The target was a bacterial SIS domain-containing protein.

Target sequence: MGNGGSAATASHMANDFNKLTIVPGQPRFKAIALTDNVPLMTAWGNDTAYENIFVEQLLNFLEPGDVVIGISTSGNSPNVLKALQVAREHGAVTVGFTGRDGGQLKHLVDHCILVPSDHIGQQEDMHMVLDHVIATTLRHLIEQVDRTS

Starting minibinder: NEEEEEEFEEFLRKLATDPDYQRYERLLRRLLRQFGASDDDIEEFLKWLARFLFLLVRRSRRFLRRRR

Predicted complex (target, then binder):
């Protein structure tokens, strides 16, 4: 989940985690981007507040042990922070992708990857690079585990 | 816990020998240096990337679900 360019990255990550990590004979990842259901985002934004557009979706899907990823260059996006706090309270593993400072997000999540740049465009670039590095590497690691187990 | 740290260290050694990851690591270091990142910043970035990969690999073995 994320805002602006980070929303695009979140939707792209869901695509990559559902498809690029497929290893025949192994279970598939089940990834959802909370940025893909635009009608639902606008409904929660209009009917309550913009800070609720992600957390309200989590409440329909979240289970203990799920991995919840928040993408925020500032680390201070209220809608991302609120969703991650609730995710942690429900027993999810929380992850953040931020800029150099990490804002409030780095103190809230179990894992935070800080992009060491002060330039927002570079931060967004690195978040997108991370998507592909993670998806590609993860597929190879799952293949290796299958062969050795 | 101590057992998880041993598993993580073994994972790191395996990851360090993966040719695709080695290639990505070099590219990531080059990009971050071009952005002006210090060596300490780069190592912190790579450390957390490795821990996140470890998390995901462990959960894939147990049919984990992911949400964003």
């Amino acid at each position: 989940m994320g805002n602006g360019g980070s929303a695009a990255t979140a939707s792209h990550m869901a695509n990559d985690f559902n498809k690029l990590t497929i290893v025949p004979g192994q279970p598939r990842f089940k990834a959802i981007a909370l940025t893909d259901n635009v009608p639902l985002m606008t409904a929660w934004g209009n009917d309550t507040a913009y800070e609720n557009i992600f957390v309200e979706q989590l409440l329909n899907f979240l289970e203990p042990g799920d991995v919840v990823i928040g993408i925020s260059t500032s680390g201070n996006s209220p809608n991302v922070l609120k969703a991650l706090q609730v995710a942690r309270e429900h027993g999810a593993v929380t992850v953040g992708f931020t800029g150099r400072d990490g804002g409030q997000l780095k103190h809230l999540v179990d894992h935070c990857i800080l992009v060491p740049s002060d330039h927002i465009g570079q931060q967004e670039d690195m978040h997108m690079v991370l998507d592909h590095v993670i998806a590609t590497t993860l597929r190879h690691l799952i293949e290796q585990v299958d062969r050795t187990s | 816990n101590e057992e998880e740290e041993e598993e993580f260290e073994e994972f790191l050694r395996k990851l360090a020998t993966d040719p695709d990851y080695q290639r990505y690591e070099r590219l990531l270091r080059r990009l971050l240096r071009q952005f002006g990142a210090s060596d300490d910043d780069i190592e912190e970035f790579l450390k957390w990337l490795a821990r996140f990969l470890f998390l995901l690999v462990r959960r894939s073995r147990r049919f984990l679900r992911r949400r964003r």

Every structure and effect described here was predicted by computation, and none rests on a binding measurement.

## Variant 1: L28I

Leu28, in the binder's second helix, only grazed target Met126 and Val129. Against the target, the L28I variant was predicted to perform far better than the starting design, and it became the current lead. Ile28 rested firmly against both residues, and binder Leu49 gained target Val133. Isoleucine is an isomer of leucine that branches nearer the backbone, so shape probably explained the better fit to this nonpolar patch.

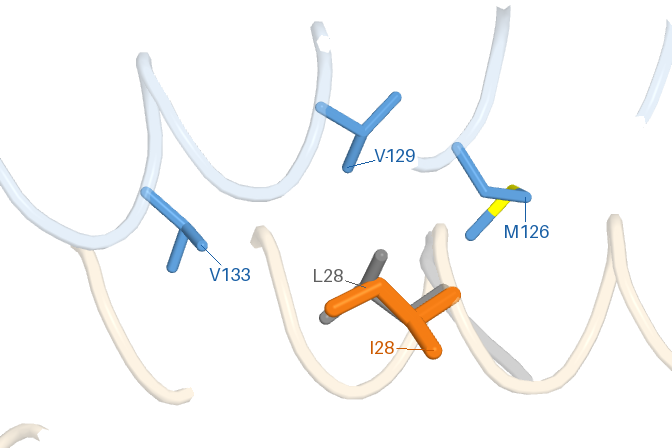
L28I beside target Met126, Val129 and Val133, with the old side chain gray, the new one orange and target residues blue. These views use one predicted model apiece and draw its polar contacts as dashes; the text follows the consensus of the predictions, so the two can differ.

## Variant 2: Y21W/L53V/R61K

Binder Tyr21, in helix 2, touched target Thr137; in helix 3, Leu53 met target Ile134 and Thr137, and Arg61 met target Val145. The predicted binding call was much weakened relative to the current lead. No reliable docked arrangement emerged. Crowding at position 21 or a cavity at 53 was plausible, but the effects could not be separated.

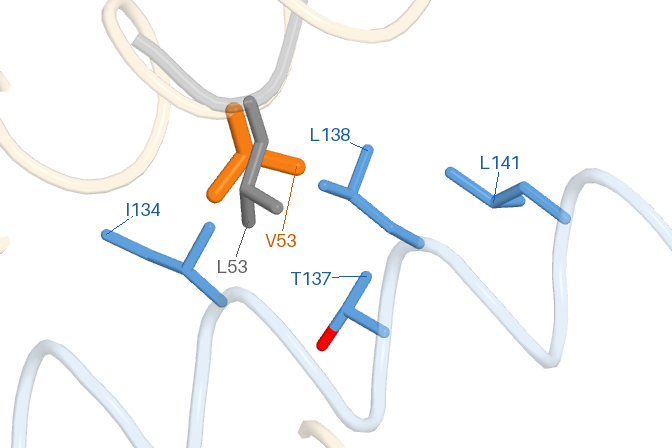
L53V with target Ile134, Thr137, Leu138 and Leu141.

## Variant 3: Y21Q/L55Y/R67F

Binder Tyr21 lay against target Thr137, Leu55 against target strand residues Val67 and Val93, and the tail's Arg67 brushed target Ile32, Phe61 and Val67. Set against the current lead, the variant's modelled binding was far inferior. Its placement was uncertain, so contacts offered no explanation.

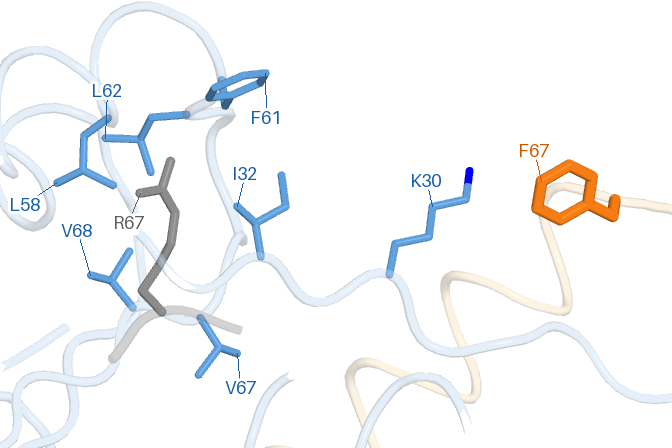
R67F, overlaid on the earlier design's pose, with target Ile32, Phe61 and Val67.

## Variant 4: A37T

Ala37, in the loop between binder helices 2 and 3, touched target Pro116. With A37T made, binding was expected to be far poorer than the current lead's. The binder had no dependable position on the target. Since this replacement came alone, it suggested that the turn had little room for a larger, branched side chain.

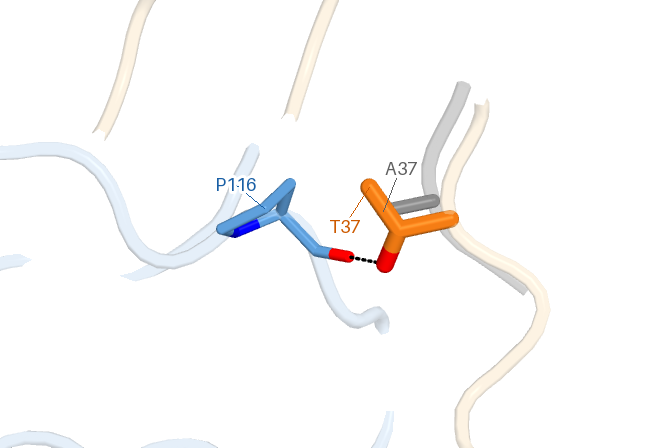
A37T next to target Pro116.

## Variant 5: F35M/R67L/R68E

Phe35, late in binder helix 2, covered target Ser117, Gln122 and Met126. Binder Arg67 and Arg68 made only light contacts, including target Ile32. The variant was predicted to perform worse than the current lead. Met35 kept the same partners, Leu67 stayed loosely engaged, and Glu68 reached target Met1 and Leu34. Losing the ring or the tail's positive charge may have mattered.

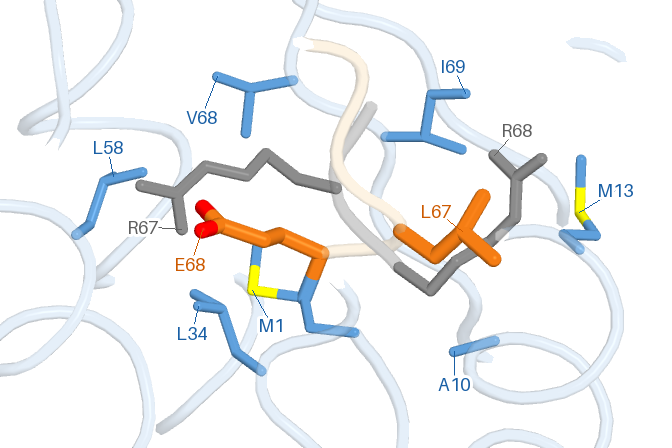
R67L/R68E with target Met1, Leu34, Val68 and Ile69.

## Variant 6: D41Q

Asp41, in binder helix 3, formed a salt bridge with target Arg100 and touched target Pro116. For D41Q, the computed binding call was essentially unchanged, and the current lead stayed. Gln41 kept Pro116 but lost the bridge, while binder Phe45 and Trp48 gained target Leu114 and Cys112, respectively. Either the charge pair contributed little or the added packing offset its loss.

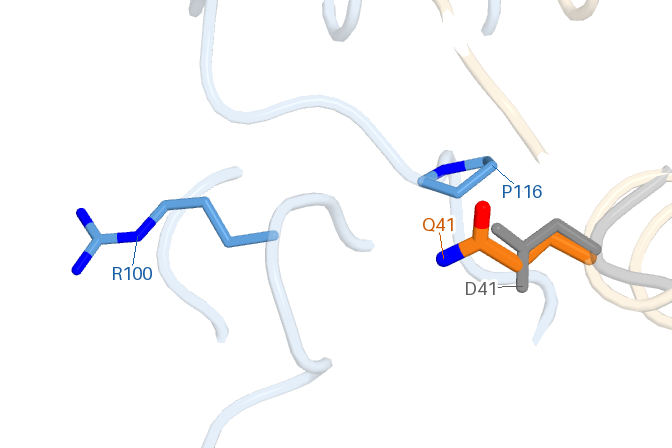
D41Q with target Arg100 and Pro116.

## Variant 7: I28V/R66W

Binder Ile28 sat against target Met126 and Val129, and the tail's Arg66 against target Phe29. Compared with the current lead, predicted binding proved inferior. Val28 only skimmed the patch, and Trp66 found no lasting partner. Valine branches like isoleucine but is a carbon smaller, so reach may also have mattered at position 28, though Trp66 could have caused the decline.

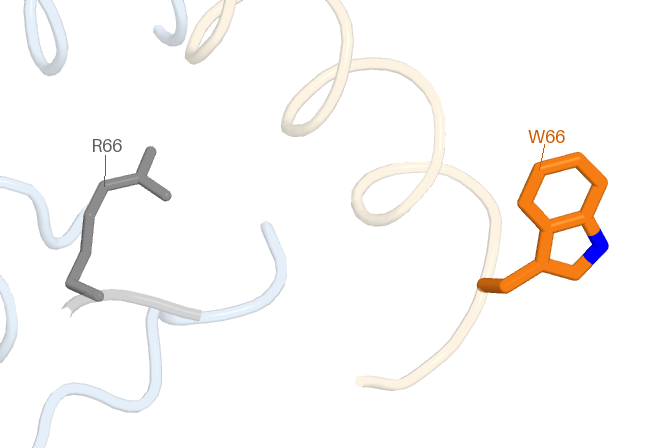
R66W, with the old binder overlaid on the new pose and no target residue near enough to draw.

## Variant 8: Y24A/F35W

In binder helix 2, Tyr24 touched target His132 and Val133, and Phe35 touched target Ser117, Gln122 and Met126. With both replaced, binding was expected to be poorer than the current lead's. Ala24 retained only Val133, Trp35 gave up Ser117, and binder Leu49 lost target Val133. Removing the tyrosine ring probably left part of the target helix uncovered.

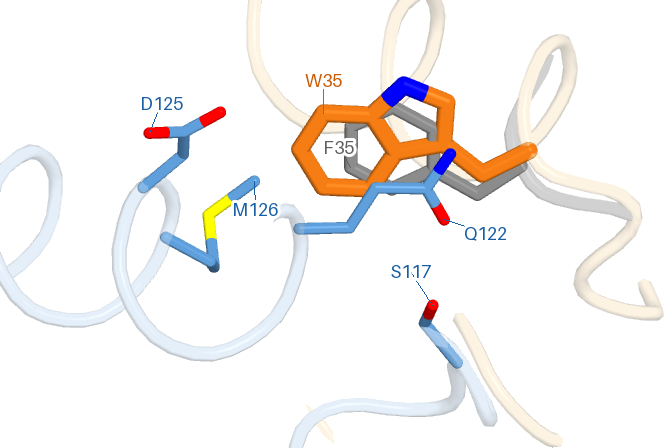
F35W with target Ser117, Gln122, Asp125 and Met126.

## Variant 9: F35Y/D41Q/L64K

Binder Phe35 met target Ser117, Gln122 and Met126, Asp41 paired with target Arg100, and the tail's Leu64 grazed target Phe29 and Lys30. This variant was predicted to outperform the current lead, and all three replacements were carried forward. Tyr35 held Gln122 and Met126, Gln41 behaved as before, and Lys64 brushed target Pro27. D41Q alone had been neutral, which pointed to the other replacements or the combination. Lysine may have suited a mostly exposed position.

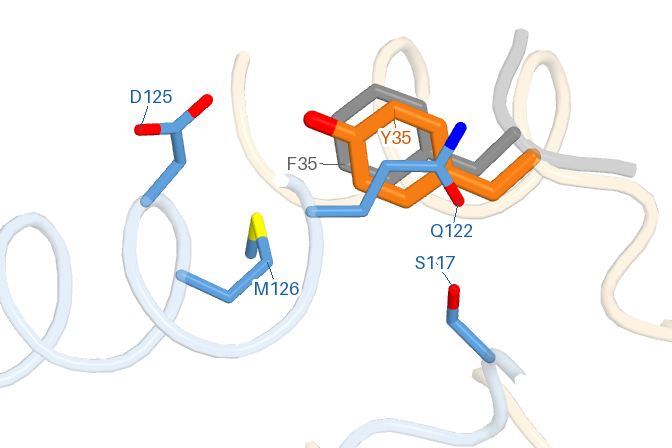
F35Y with target Ser117, Gln122, Asp125 and Met126.

## Variant 10: D20E/Y35N/L55F

Asp20, early in binder helix 2, touched target Thr136 and hydrogen-bonded to target His140. Binder Tyr35 covered target Gln122 and Met126, and Leu55 met target Val67 and Val93. The modelled binding call fell far below the current lead's. No trustworthy complex was obtained. The lost ring at 35 and added bulk at 55 were both possible causes.

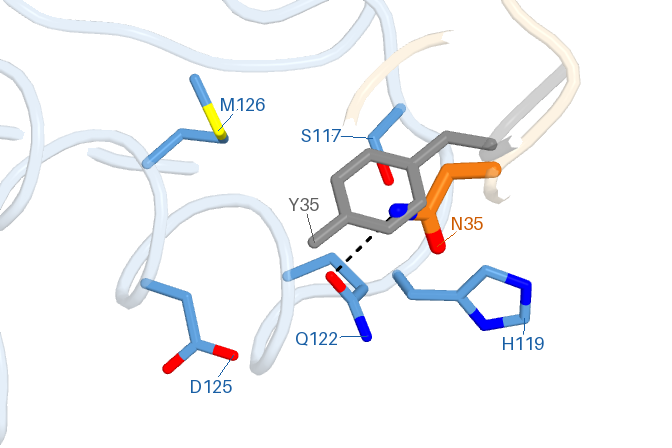
Y35N with target His119, Gln122 and Met126.

## Variant 11: K14R/Y21L/L53F

Lys14, in binder helix 1, grazed target Gln144. Binder Tyr21 touched target Val133 and Thr137, and Leu53 touched target Ile134 and Thr137. Beside the current lead, the variant's computed binding was greatly inferior. Docking was again unresolved. Tryptophan, glutamine and leucine at position 21 had all accompanied large losses, hinting that tyrosine mattered, although none came alone.

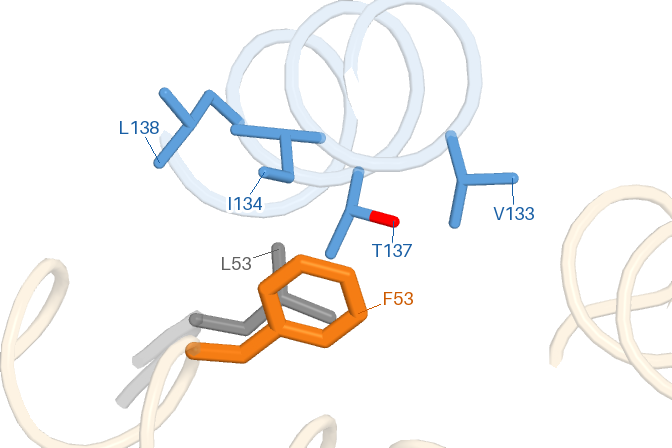
L53F with target Val133, Ile134, Thr137 and Leu138.

## Variant 12: F45L/L49E

In binder helix 3, Phe45 spanned target Ile113, Leu114, Val115, Met126 and Leu130, while Leu49 met target Leu130, Val133 and Ile134. With F45L/L49E made, binding was expected to be much poorer than the current lead's. Leu45 kept only Val115, and Glu49 only Leu130. The pair probably underfilled the groove between the target's strand and helix while placing a charge among nonpolar groups, where shedding water is costly.

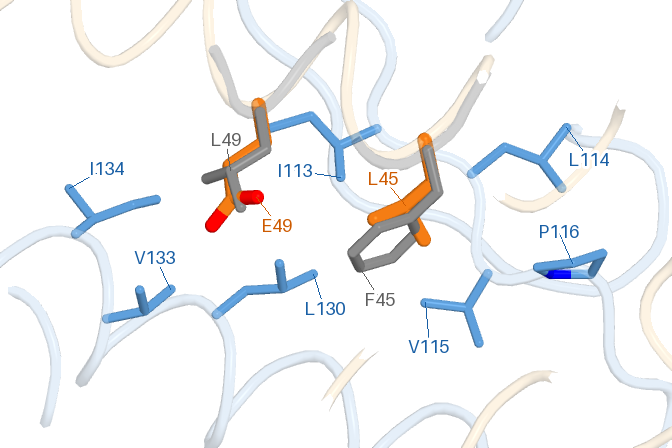
F45L/L49E with target Ile113, Val115, Leu130 and Ile134.

## Variant 13: F52M/L53I

Binder Phe52 nestled among target Ile69, Val95, Phe97, Ile113 and Ile134, and Leu53 met target Ile134 and Thr137. The variant was predicted to perform on par with the current lead and was not adopted. Met52 preserved the ring's partners, while Ile53 kept only Thr137. Flexible methionine apparently filled this pocket adequately, suggesting a need for nonpolar bulk more than aromaticity.

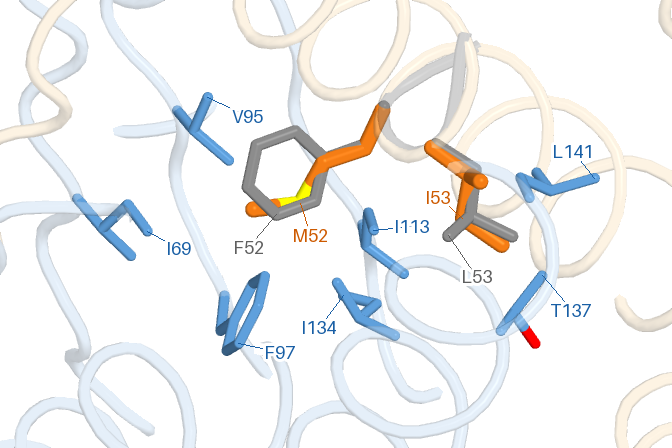
F52M/L53I with target Ile69, Val95, Phe97, Ile134 and Thr137.

## Variant 14: Y35W

Binder Tyr35 rested on target Gln122 and Met126. The predicted binding call for Y35W was about the same, so the current lead remained. Trp35 kept both partners. The site seemed to accept either ring, making Y24A the likelier cause of the decline in variant 8.

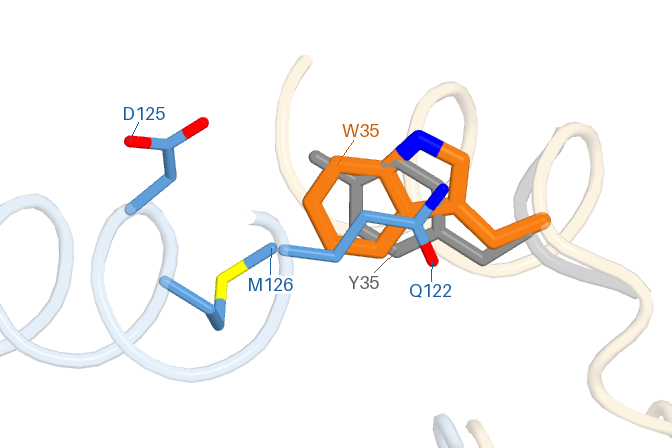
Y35W with target Gln122, Asp125 and Met126.

## Variant 15: D18N/D20R/Y35N

Asp18, in the loop after binder helix 1, brushed target Thr137, His140 and Gln144. Binder Asp20 hydrogen-bonded to target His140, and Tyr35 covered target Gln122 and Met126. Set against the current lead, modelled binding was far inferior. Asn18 made only light contacts, and Arg20 kept the hydrogen bond. Asn35 hydrogen-bonded to Gln122 but lost Met126, and binder Tyr21, Tyr24 and Ile28 each lost a partner. The new hydrogen bond probably could not repay looser packing along helix 2.

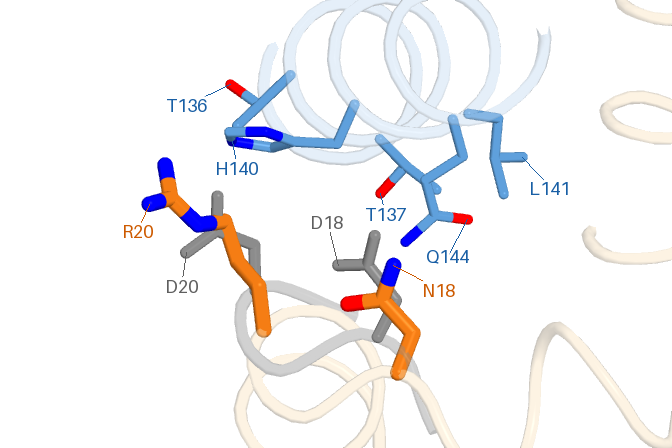
D18N/D20R with target Thr136, His140 and Gln144.

## Variant 16: K14Q/D20Q/W48Q

Binder Lys14 grazed target Gln144, Asp20 engaged target Thr136 and His140, and Trp48 lay along target strand residues His111, Cys112 and Ile113. With these replacements, binding was expected to be better, and the variant became the current lead. Gln14 touched target Leu141 and hydrogen-bonded to Gln144, while Gln20 kept only Thr136 and Gln48 lost His111. The amide pairing at position 14 was a plausible contributor, though it was never isolated.

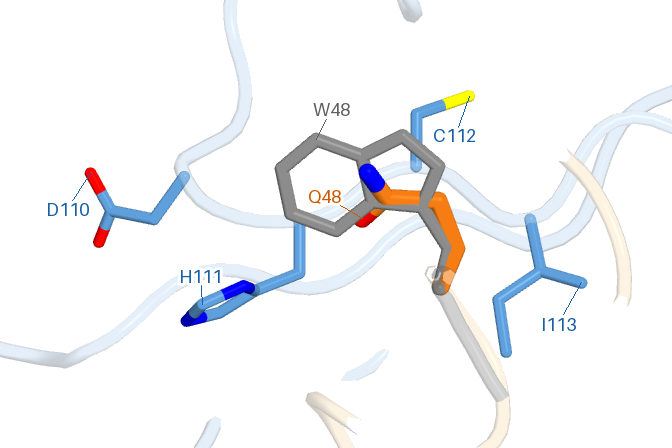
W48Q with target His111, Cys112 and Ile113.

## Variant 17: D18L/V57M

In the current lead, binder Asp18 hydrogen-bonded to target His140, and Val57, in helix 3, touched target Leu141. Against the target, the variant was predicted to perform better, and both replacements were kept. Leu18 lay against His140 and Leu141, and Met57 reached target Leu138, Leu141 and Ile142. Together they probably buried more of this nonpolar end of the target helix, outweighing the lost hydrogen bond.

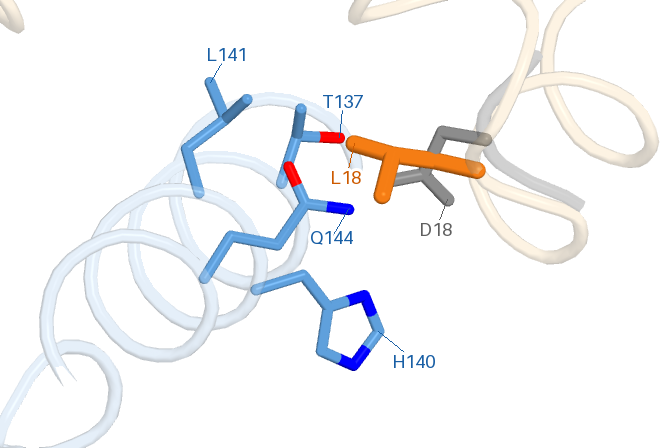
D18L with target Thr137, His140, Leu141 and Gln144.

## The final design

The best design overall carried K14Q/D18L/D20Q/L28I/F35Y/D41Q/W48Q/V57M/L64K. Its interface was modelled with confidence, and its predicted binding far exceeded that of the starting design.

Final sequence: NEEEEEEFEEFLRQLATLPQYQRYERLIRRLLRQYGASDDQIEEFLKQLARFLFLLMRRSRRFKRRRR

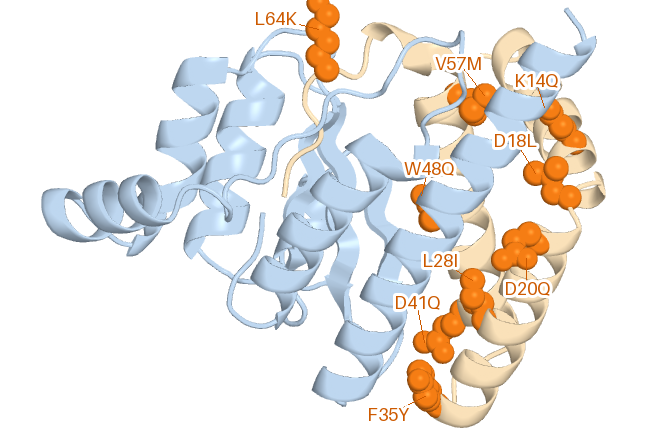
The final complex, with the target pale blue, the binder pale orange and the changed side chains as orange spheres.

The predictions favored close nonpolar coverage of the target helix from Met126 to Ile142 and the neighboring strands. In the binder, that meant isoleucine at 28, phenylalanine at 45, leucine at 49, and bulky nonpolar residues at 52 and 53. The favored designs also had tyrosines at 21 and 24, tyrosine or tryptophan at 35, and leucine at 18 with methionine at 57 around target Leu141. Glutamine was accommodated at 14, 20, 41 and 48, and the salt bridge to target Arg100 appeared dispensable.

The predictions argued against threonine in place of binder Ala37. Less certainly, because these replacements came in groups, they disfavored shrinking 24, 28 or 45, placing a charge at 49, aromatic rings at 55, and asparagine at 35.